An asparagine on a loop of the target, ringed by hydrogen-bonding partners from the starting binder, marks this site. The target is an adhesin biosynthesis transcription regulatory family protein from Serratia, possibly a single domain of it, and the binder is an 89-residue helical minibinder. All structures and binding outcomes here are computed, not measured.

Target: MPYQLRNAKLKPGKLTEEHFWLLIEISSMHSEKVILALKDYLVFGFTRKHVVERYGVNNGYFSLSLARLANVNKVVLKLIPYYQESHNKNQGGLTVSKN

Starting binder: QAIESEIYEEFETRILRFIEKLSEKGNAEAAIQVIDRLLQKISKSSDPEEIGEIVEKDLKKFLKDLGYDEKEAEEWYDDFVEELDEEQE

Here is the predicted structure of the unmutated complex.
Amino acid sequence: MPYQLRNAKLKPGKLTEEHFWLLIEISSMHSEKVILALKDYLVFGFTRKHVVERYGVNNGYFSLSLARLANVNKVVLKLIPYYQESHNKNQGGLTVSKN
Amino acid sequence: QAIESEIYEEFETRILRFIEKLSEKGNAEAAIQVIDRLLQKISKSSDPEEIGEIVEKDLKKFLKDLGYDEKEAEEWYDDFVEELDEEQE
């Protein structure tokens, strides 16, 4: 099942803070400086050059960390149909009764 | 531990792509030596931030050895990293 291709890519300033922390949790990322830089970038929309300078994070490592979150998000998007299909089937209800 | 192994491989891939992009400017023997030296240096670190600093510093030095000044080397390297982030599937 295809999903929205532009929703797979993480754009600056487009995440809510709650969405961001869920992606961080799934990724098991734990570098505080990198996490704060990613948050400013993805939630608040600062530029990548600004956030790497502000937090003293290596630009290449920031780039790799961003790619890791984008991959997590991509996998989550691929999983959505499986949960929506199960949820929709449950709400659709007819097979539940087997009457 | 498994995360650190993946980080090393990702840095290695980026080192190879960086050198490949520059090898169009025609110094394969120097490029091979930079790769070997960098891989040895990063294998001695377990800190991804430190690895990133080592890679950035040595690749910028290679650019300066090719004739770029400090500002040009910094911009070239930063643009390269941004291109990797903007790649589309």
């Amino acid at each position: 099942m295809p999903y929205q291709l532009r929703n797979a890519k993480l754009k600056p300033g487009k995440l809510t803070e709650e969405h961001f922390w869920l992606l961080i949790e799934i990724s098991s990322m734990h570098s505080e400086k990198v996490i704060l830089a990613l948050k400013d970038y993805l939630v608040f929309g600062f530029t990548r050059k600004h956030v790497v300078e502000r937090y003293g994070v290596n630009n290449g490592y920031f780039s790799l960390s961003l790619a890791r979150l984008a991959n997590v998000n991509k996998v989550v998007l691929k999983l959505i149909p499986y949960y929506q299909e199960s949820h929709n089937k449950n709400q659709g209800g007819l097979t539940v009764s087997k009457n | 531990q498994a995360i650190e192994s993946e980080i090393y491989e990702e840095f290695e891939t980026r080192i190879l792509r960086f050198i490949e992009k520059l090898s169009e400017k025609g110094n394969a023997e120097a490029a091979i030596q930079v790769i070997d030296r960098l891989l040895q240096k990063i294998s001695k670190s377990s800190d991804p931030e430190e690895i990133g600093e080592i890679v950035e510093k040595d690749l910028k030095k290679f650019l300066k050895d090719l004739g770029y000044d400090e500002k040009e080397a910094e911009e070239w390297y930063d643009d390269f990293v941004e291109e990797l982030d903007e790649e589309q599937e």

Binder helix 3 surrounds that asparagine, N58, helix 1 lies against target Y61 and L64, and helix 4 reaches target R48 and S63. Each trial makes swaps in the template, the best binder so far, which is initially the starting design.

## Trial 1

In R14M+E53D+D85E, the outgoing R14 touches target S63 and L64, E53 hydrogen-bonds to N58, and D85 bonds to R48 and S63. Predicted binding is improved, and this becomes the template. M14 rests on L64, D53 still bonds to N58, and the longer E85 keeps the R48 salt bridge while reaching L66 and A67. Added nonpolar contact may explain the gain.

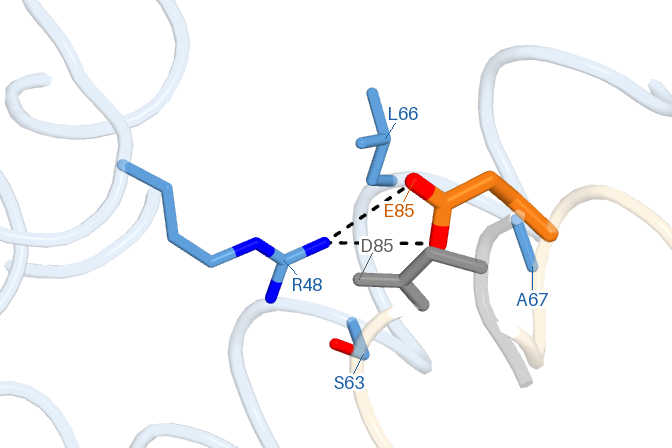
D85E near R48, S63, L66 and A67, with the old side chain gray, the new orange and target residues blue. The close-ups each come from a single predicted structure, whose polar contacts are dashed; the description keeps to bonds found in a majority of the models.

## Trial 2

G52Q+Y77Q replaces a glycine whose backbone hydrogen-bonds to target N58 and a tyrosine that grazes G60. The calculation strongly disfavors the pair. No reliable pose emerges, perhaps because glutamine cannot fit where glycine approaches the target loop.

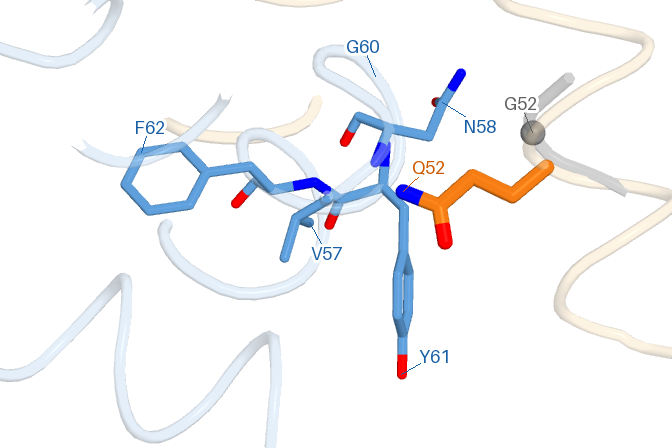
G52Q laid onto the earlier pose, near target N58 and Y61.

## Trial 3

E10K+P48M alters a glutamate salt-bridged to target R68 and a proline against Y61. It is predicted to diminish binding. K10 touches L64 and M48 still meets Y61, but the salt bridge is gone, and a positive charge near R68 is a plausible liability.

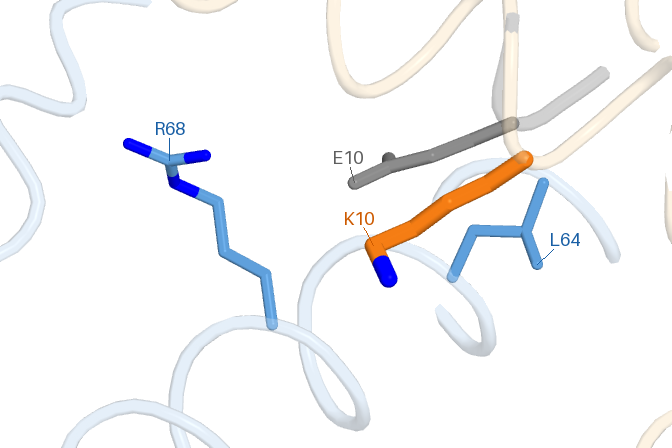
E10K with target L64 and R68.

## Trial 4

Before M14V+E82Y, M14 lies on target L64 and E82 forms a salt bridge with R48. The result is a predicted loss. V14 retains L64, whereas Y82 leaves R48 and only brushes S63. Lost contact with R48 or valine's poor helix-forming tendency could be responsible.

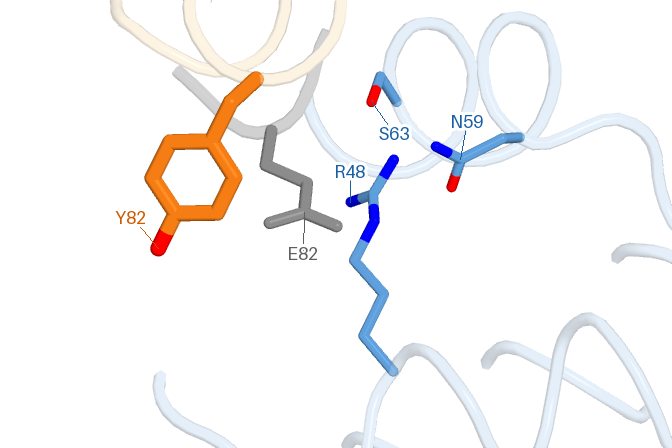
E82Y with target R48, N59 and S63.

## Trial 5

F11I+E85D+Q88L changes the ring on target Y61 and L64, the glutamate paired with R48, and a glutamine skimming A67, N71 and K74. Predicted binding is sharply reduced, with no dependable pose. Since the starting design accommodates D85, removal of the ring is a reasonable suspect, though unproven.

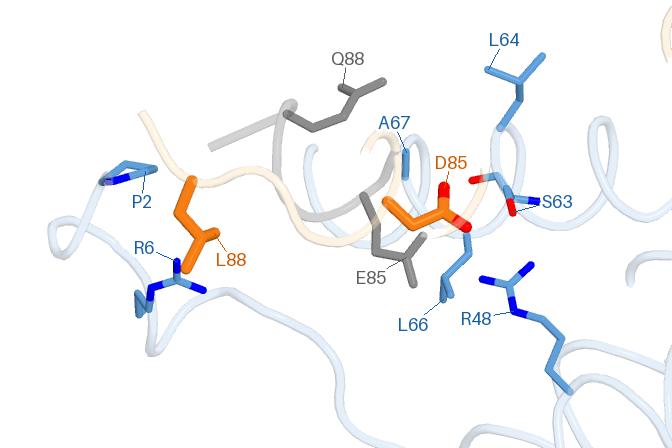
E85D+Q88L laid onto the earlier pose, near target R48, S63 and A67.

## Trial 6

M14L+Q88K revisits the methionine on target L64 and the glutamine skimming A67. Predicted binding is essentially unchanged, and the template stays. L14 keeps the L64 contact and K88 finds no lasting partner, suggesting that leucine can stand in for methionine.

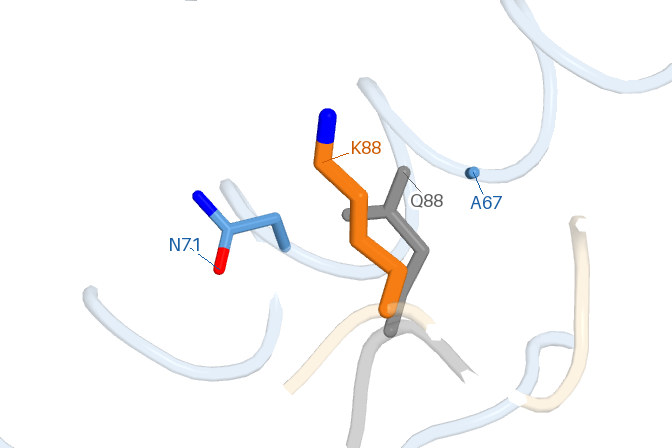
Q88K with target A67 and N71.

## Trial 7

In Q1E+G52S, Q1 has no regular partner, while the G52 backbone bonds to target N58. The variant is disfavored by the calculation. S52 keeps that bond and presses on N58 and Y61, but binder E49 loses target V57. Even a small side chain may nudge helix 3 out of place.

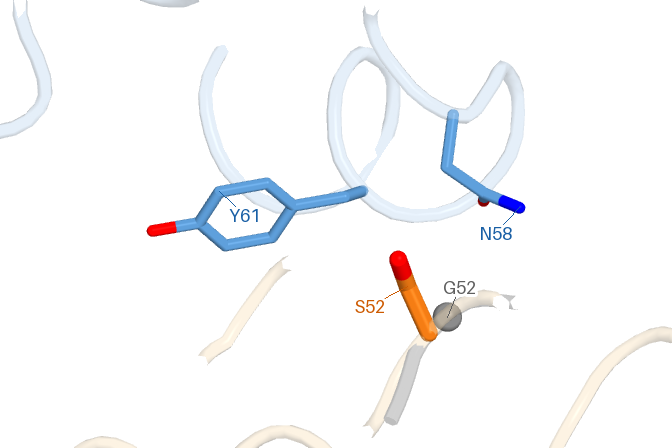
G52S with target N58 and Y61.

## Trial 8

E82V+E89Q removes the glutamate paired with target R48 and a terminal glutamate lightly touching L5, R6 and K74. The pair is predicted to boost binding and is carried forward. V82 packs against R48, so a salt bridge there appears dispensable. Q89 contacts K9 and A70 and hydrogen-bonds to the target's L10 backbone, probably because its amide, unlike a carboxylate, can donate a hydrogen bond.

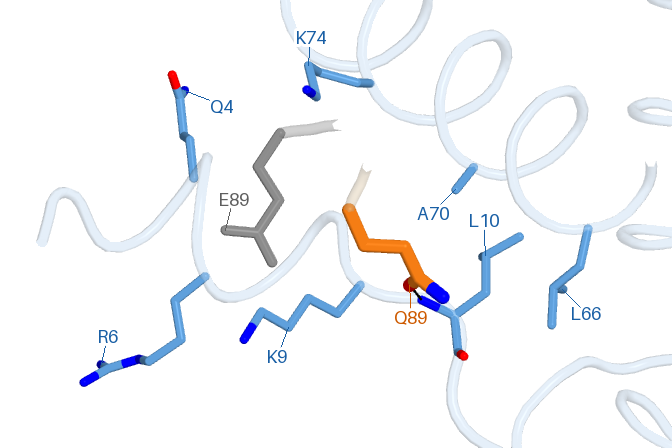
E89Q with target K9, L10 and A70.

## Trial 9

G52N+L84F enlarges the glycine at target N58 and a leucine grazing L64. A large predicted loss follows. N52 bonds to N58 and touches Y61, and F84 meets L64, but binder F11 loses Y61 and binder E10 loses L64. The added bulk seems to displace helix 1.

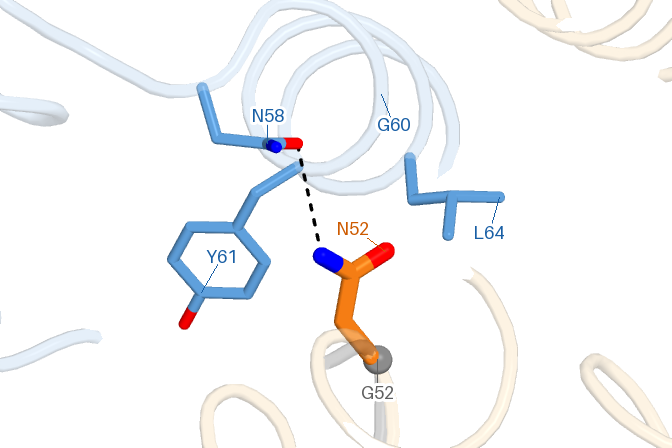
G52N near target N58 and Y61, with the old binder laid onto the new pose.

## Trial 10

V82T+E85H swaps the valine on target R48 and the glutamate that pairs with R48 and touches S63 and L66. Predicted binding is greatly reduced. T82 hardly reaches R48, H85 lies on L66 and A67 without a salt bridge, and binder Q89 loses its backbone partner. Releasing R48 at both positions may loosen helix 4.

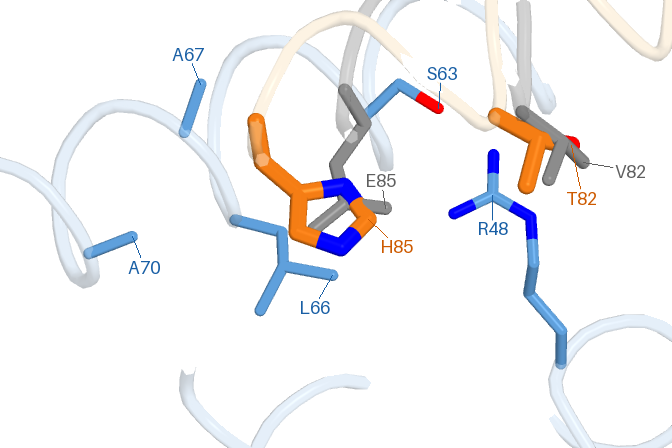
V82T+E85H with target R48, S63, L66 and A67.

## Trial 11

G52R+V82L changes the glycine bonded to target N58 and the valine against R48. The pair is heavily disfavored by the calculation and cannot be placed with confidence. Crowding by arginine is the likelier cause, which leaves leucine's effect unknown.

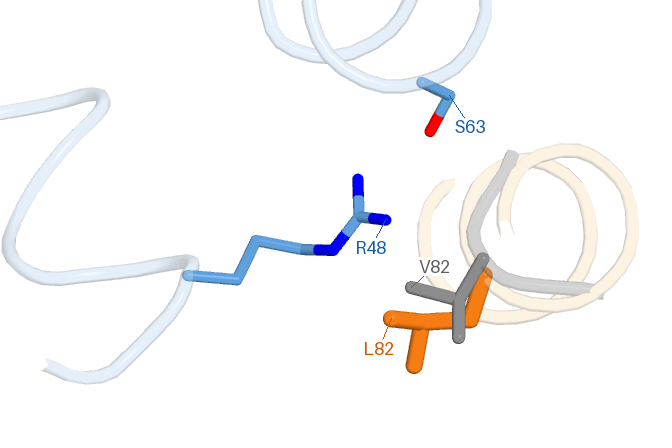
V82L laid onto the earlier pose, near target R48 and S63.

## Trial 12

E49D+G52V alters two partners of target N58: G52, and E49, which bonds to its backbone and touches K33, V57 and Y61. The predicted loss is severe, and no trustworthy pose remains. Branched valine probably crowds the loop, although the shorter aspartate may contribute.

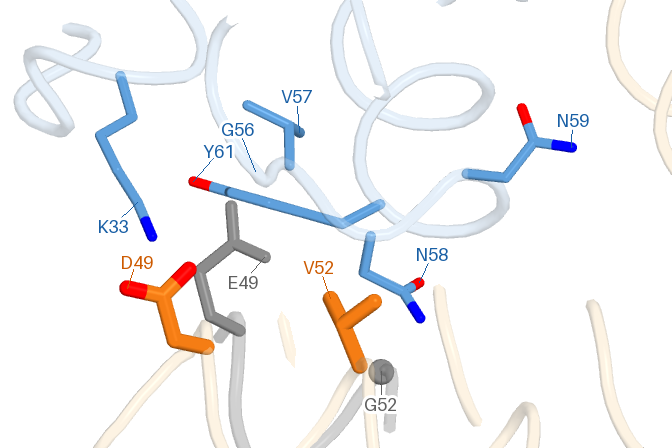
E49D+G52V laid onto the earlier pose, near target V57, N58 and Y61.

## Trial 13

E6L+V34L changes two residues with no consistent target contact. The calculation favors it, making it the new template. L6 now lies against target R68, plausibly along the arginine's nonpolar stem. L34 stays off the interface, so any contribution from it would be indirect.

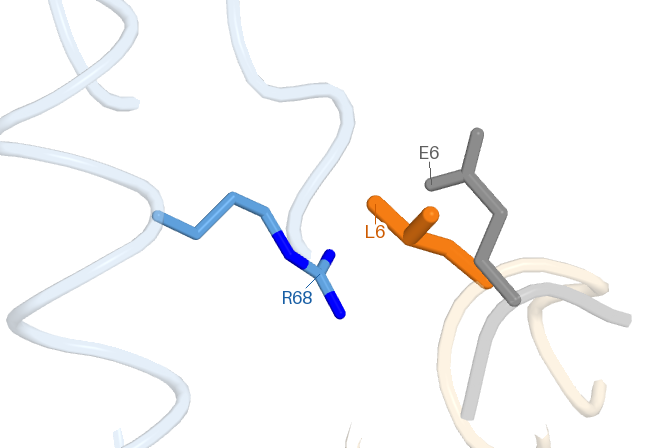
E6L with target R68.

## Trial 14

In P48Y+D78N, the proline rests on target Y61 and the aspartate just reaches N59. Predicted binding is reduced. Y48 keeps Y61 and N78 hydrogen-bonds to N59, but binder L6 loses R68. Both replacements of P48 accompany predicted losses, hinting that a compact, rigid residue suits the start of helix 3.

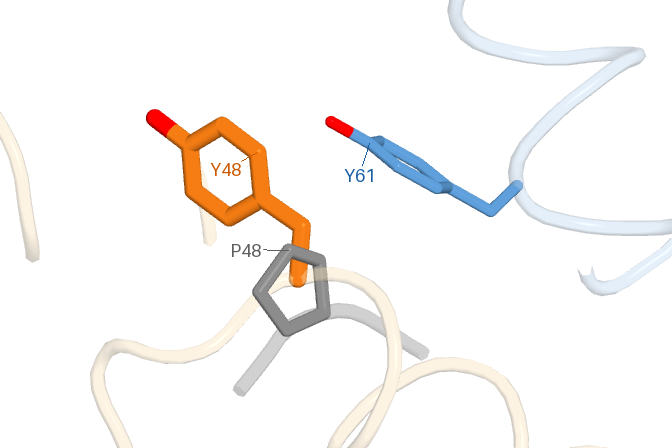
P48Y with target Y61.

## Trial 15

G52H+V81E replaces the glycine at target N58 and a valine that packs against N59 and G60, its backbone bonded to S63. It is predicted to diminish binding greatly, and no convincing pose is found. A ring in a tight space or a partly buried charge could each account for this.

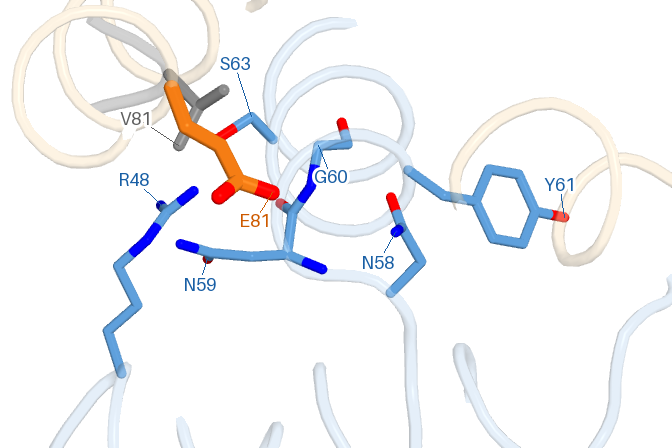
V81E laid onto the earlier pose, near target N59, G60 and S63.

## Trial 16

I7V+Q88L changes an isoleucine brushing target Y61 and R68 and a glutamine now resting on A67. It brings a predicted gain and becomes the template. V7 remains peripheral, while L88 covers A67 and its backbone hydrogen-bonds to N71. Leucine likely suits the alanine's nonpolar surface, which also makes Q88L an unlikely culprit in trial 5.

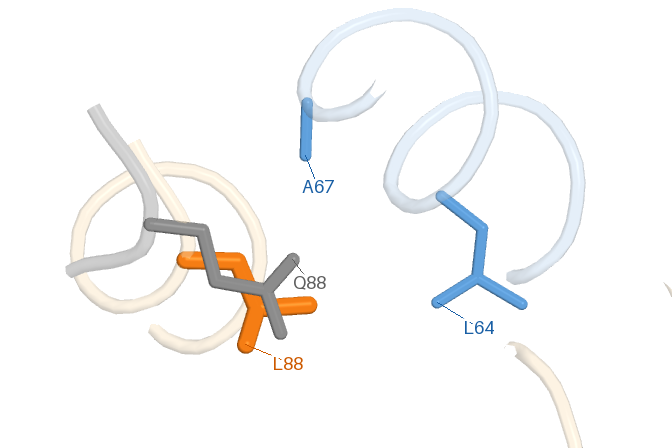
Q88L with target L64 and A67.

## Trial 17

V81A+Q89N shortens the valine on target N59 and G60 and the glutamine touching K9, L10 and A70. The calculation disfavors the pair. A81 no longer reaches G60, N89 loses the L10 bond, and binder L88 loses N71. New hydrogen bonds from binder Y77 and D78 apparently fail to offset the shorter reach.

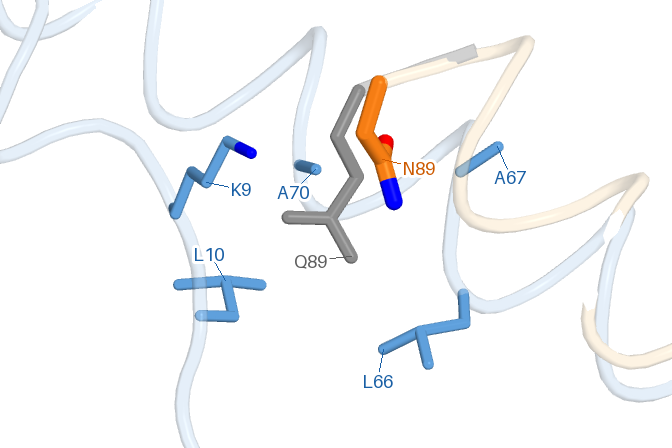
Q89N with target K9, L10 and A70.

## Trial 18

E4M+E49N replaces E4, which contacts target S28, M29 and H30 and pairs with R68, and E49, which touches V57 and bonds to the N58 backbone. Predicted binding is about level, so the template stays. N49 preserves the backbone bond, but M4 has no stable partner. The contacts do not explain why that costs so little.

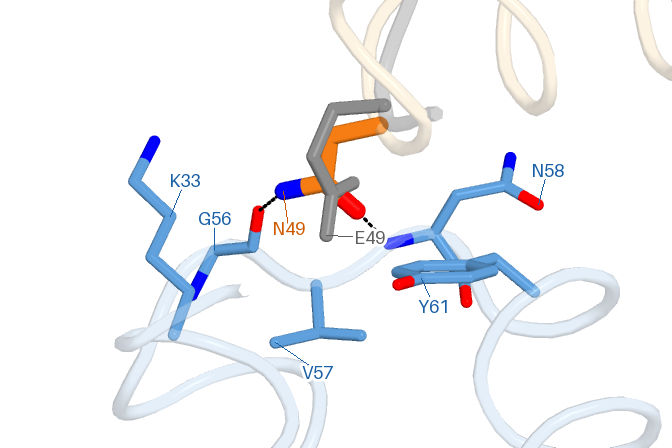
E49N with target V57, N58 and Y61.

## What the target wants

The best design comes from trial 16 and is predicted to bind far better than the start, with a confidently modelled interface. It carries E6L+I7V+R14M+V34L+E53D+E82V+D85E+Q88L+E89Q.

Final binder: QAIESLVYEEFETMILRFIEKLSEKGNAEAAIQLIDRLLQKISKSSDPEEIGDIVEKDLKKFLKDLGYDEKEAEEWYDDFVVELEEELQ

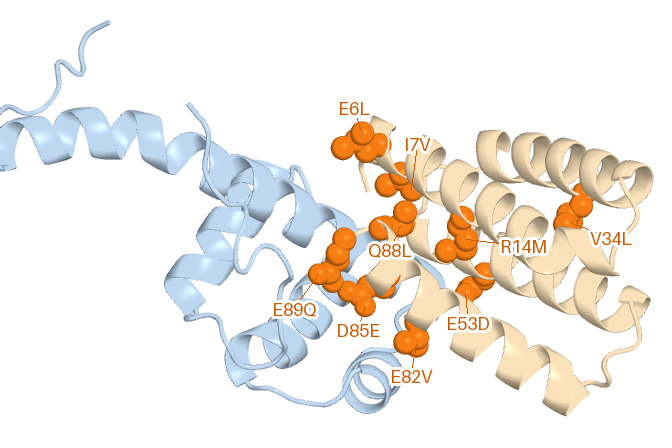
The final complex, with the target pale blue, the binder pale orange and side chains that differ from the start as orange spheres.

Because swaps came in groups, individual preferences are inferences. On helix 3, the predictions favor glycine at 52, compact P48 against target Y61, and polar residues at 49, 53 and 56 to hydrogen-bond with N58. On helix 1, they favor aromatic F11 and methionine or leucine at 14 over the target's Y61 and L64 patch, with acidic E10 and nonpolar L6 at R68.

Along helix 4, they favor valines at 81 and 82 against target N59, G60 and R48, and leucine at 88 on A67. Glutamate is preferred at 85, where it touches S63 and L66, although its R48 salt bridge is absent from the final model. Terminal Q89 has the length to reach the target's L10 backbone.

The predictions argue most consistently against any side chain at binder position 52. They also caution against bulk at 48, a positive charge at 10, histidine at 85, and shortening 81 and 89.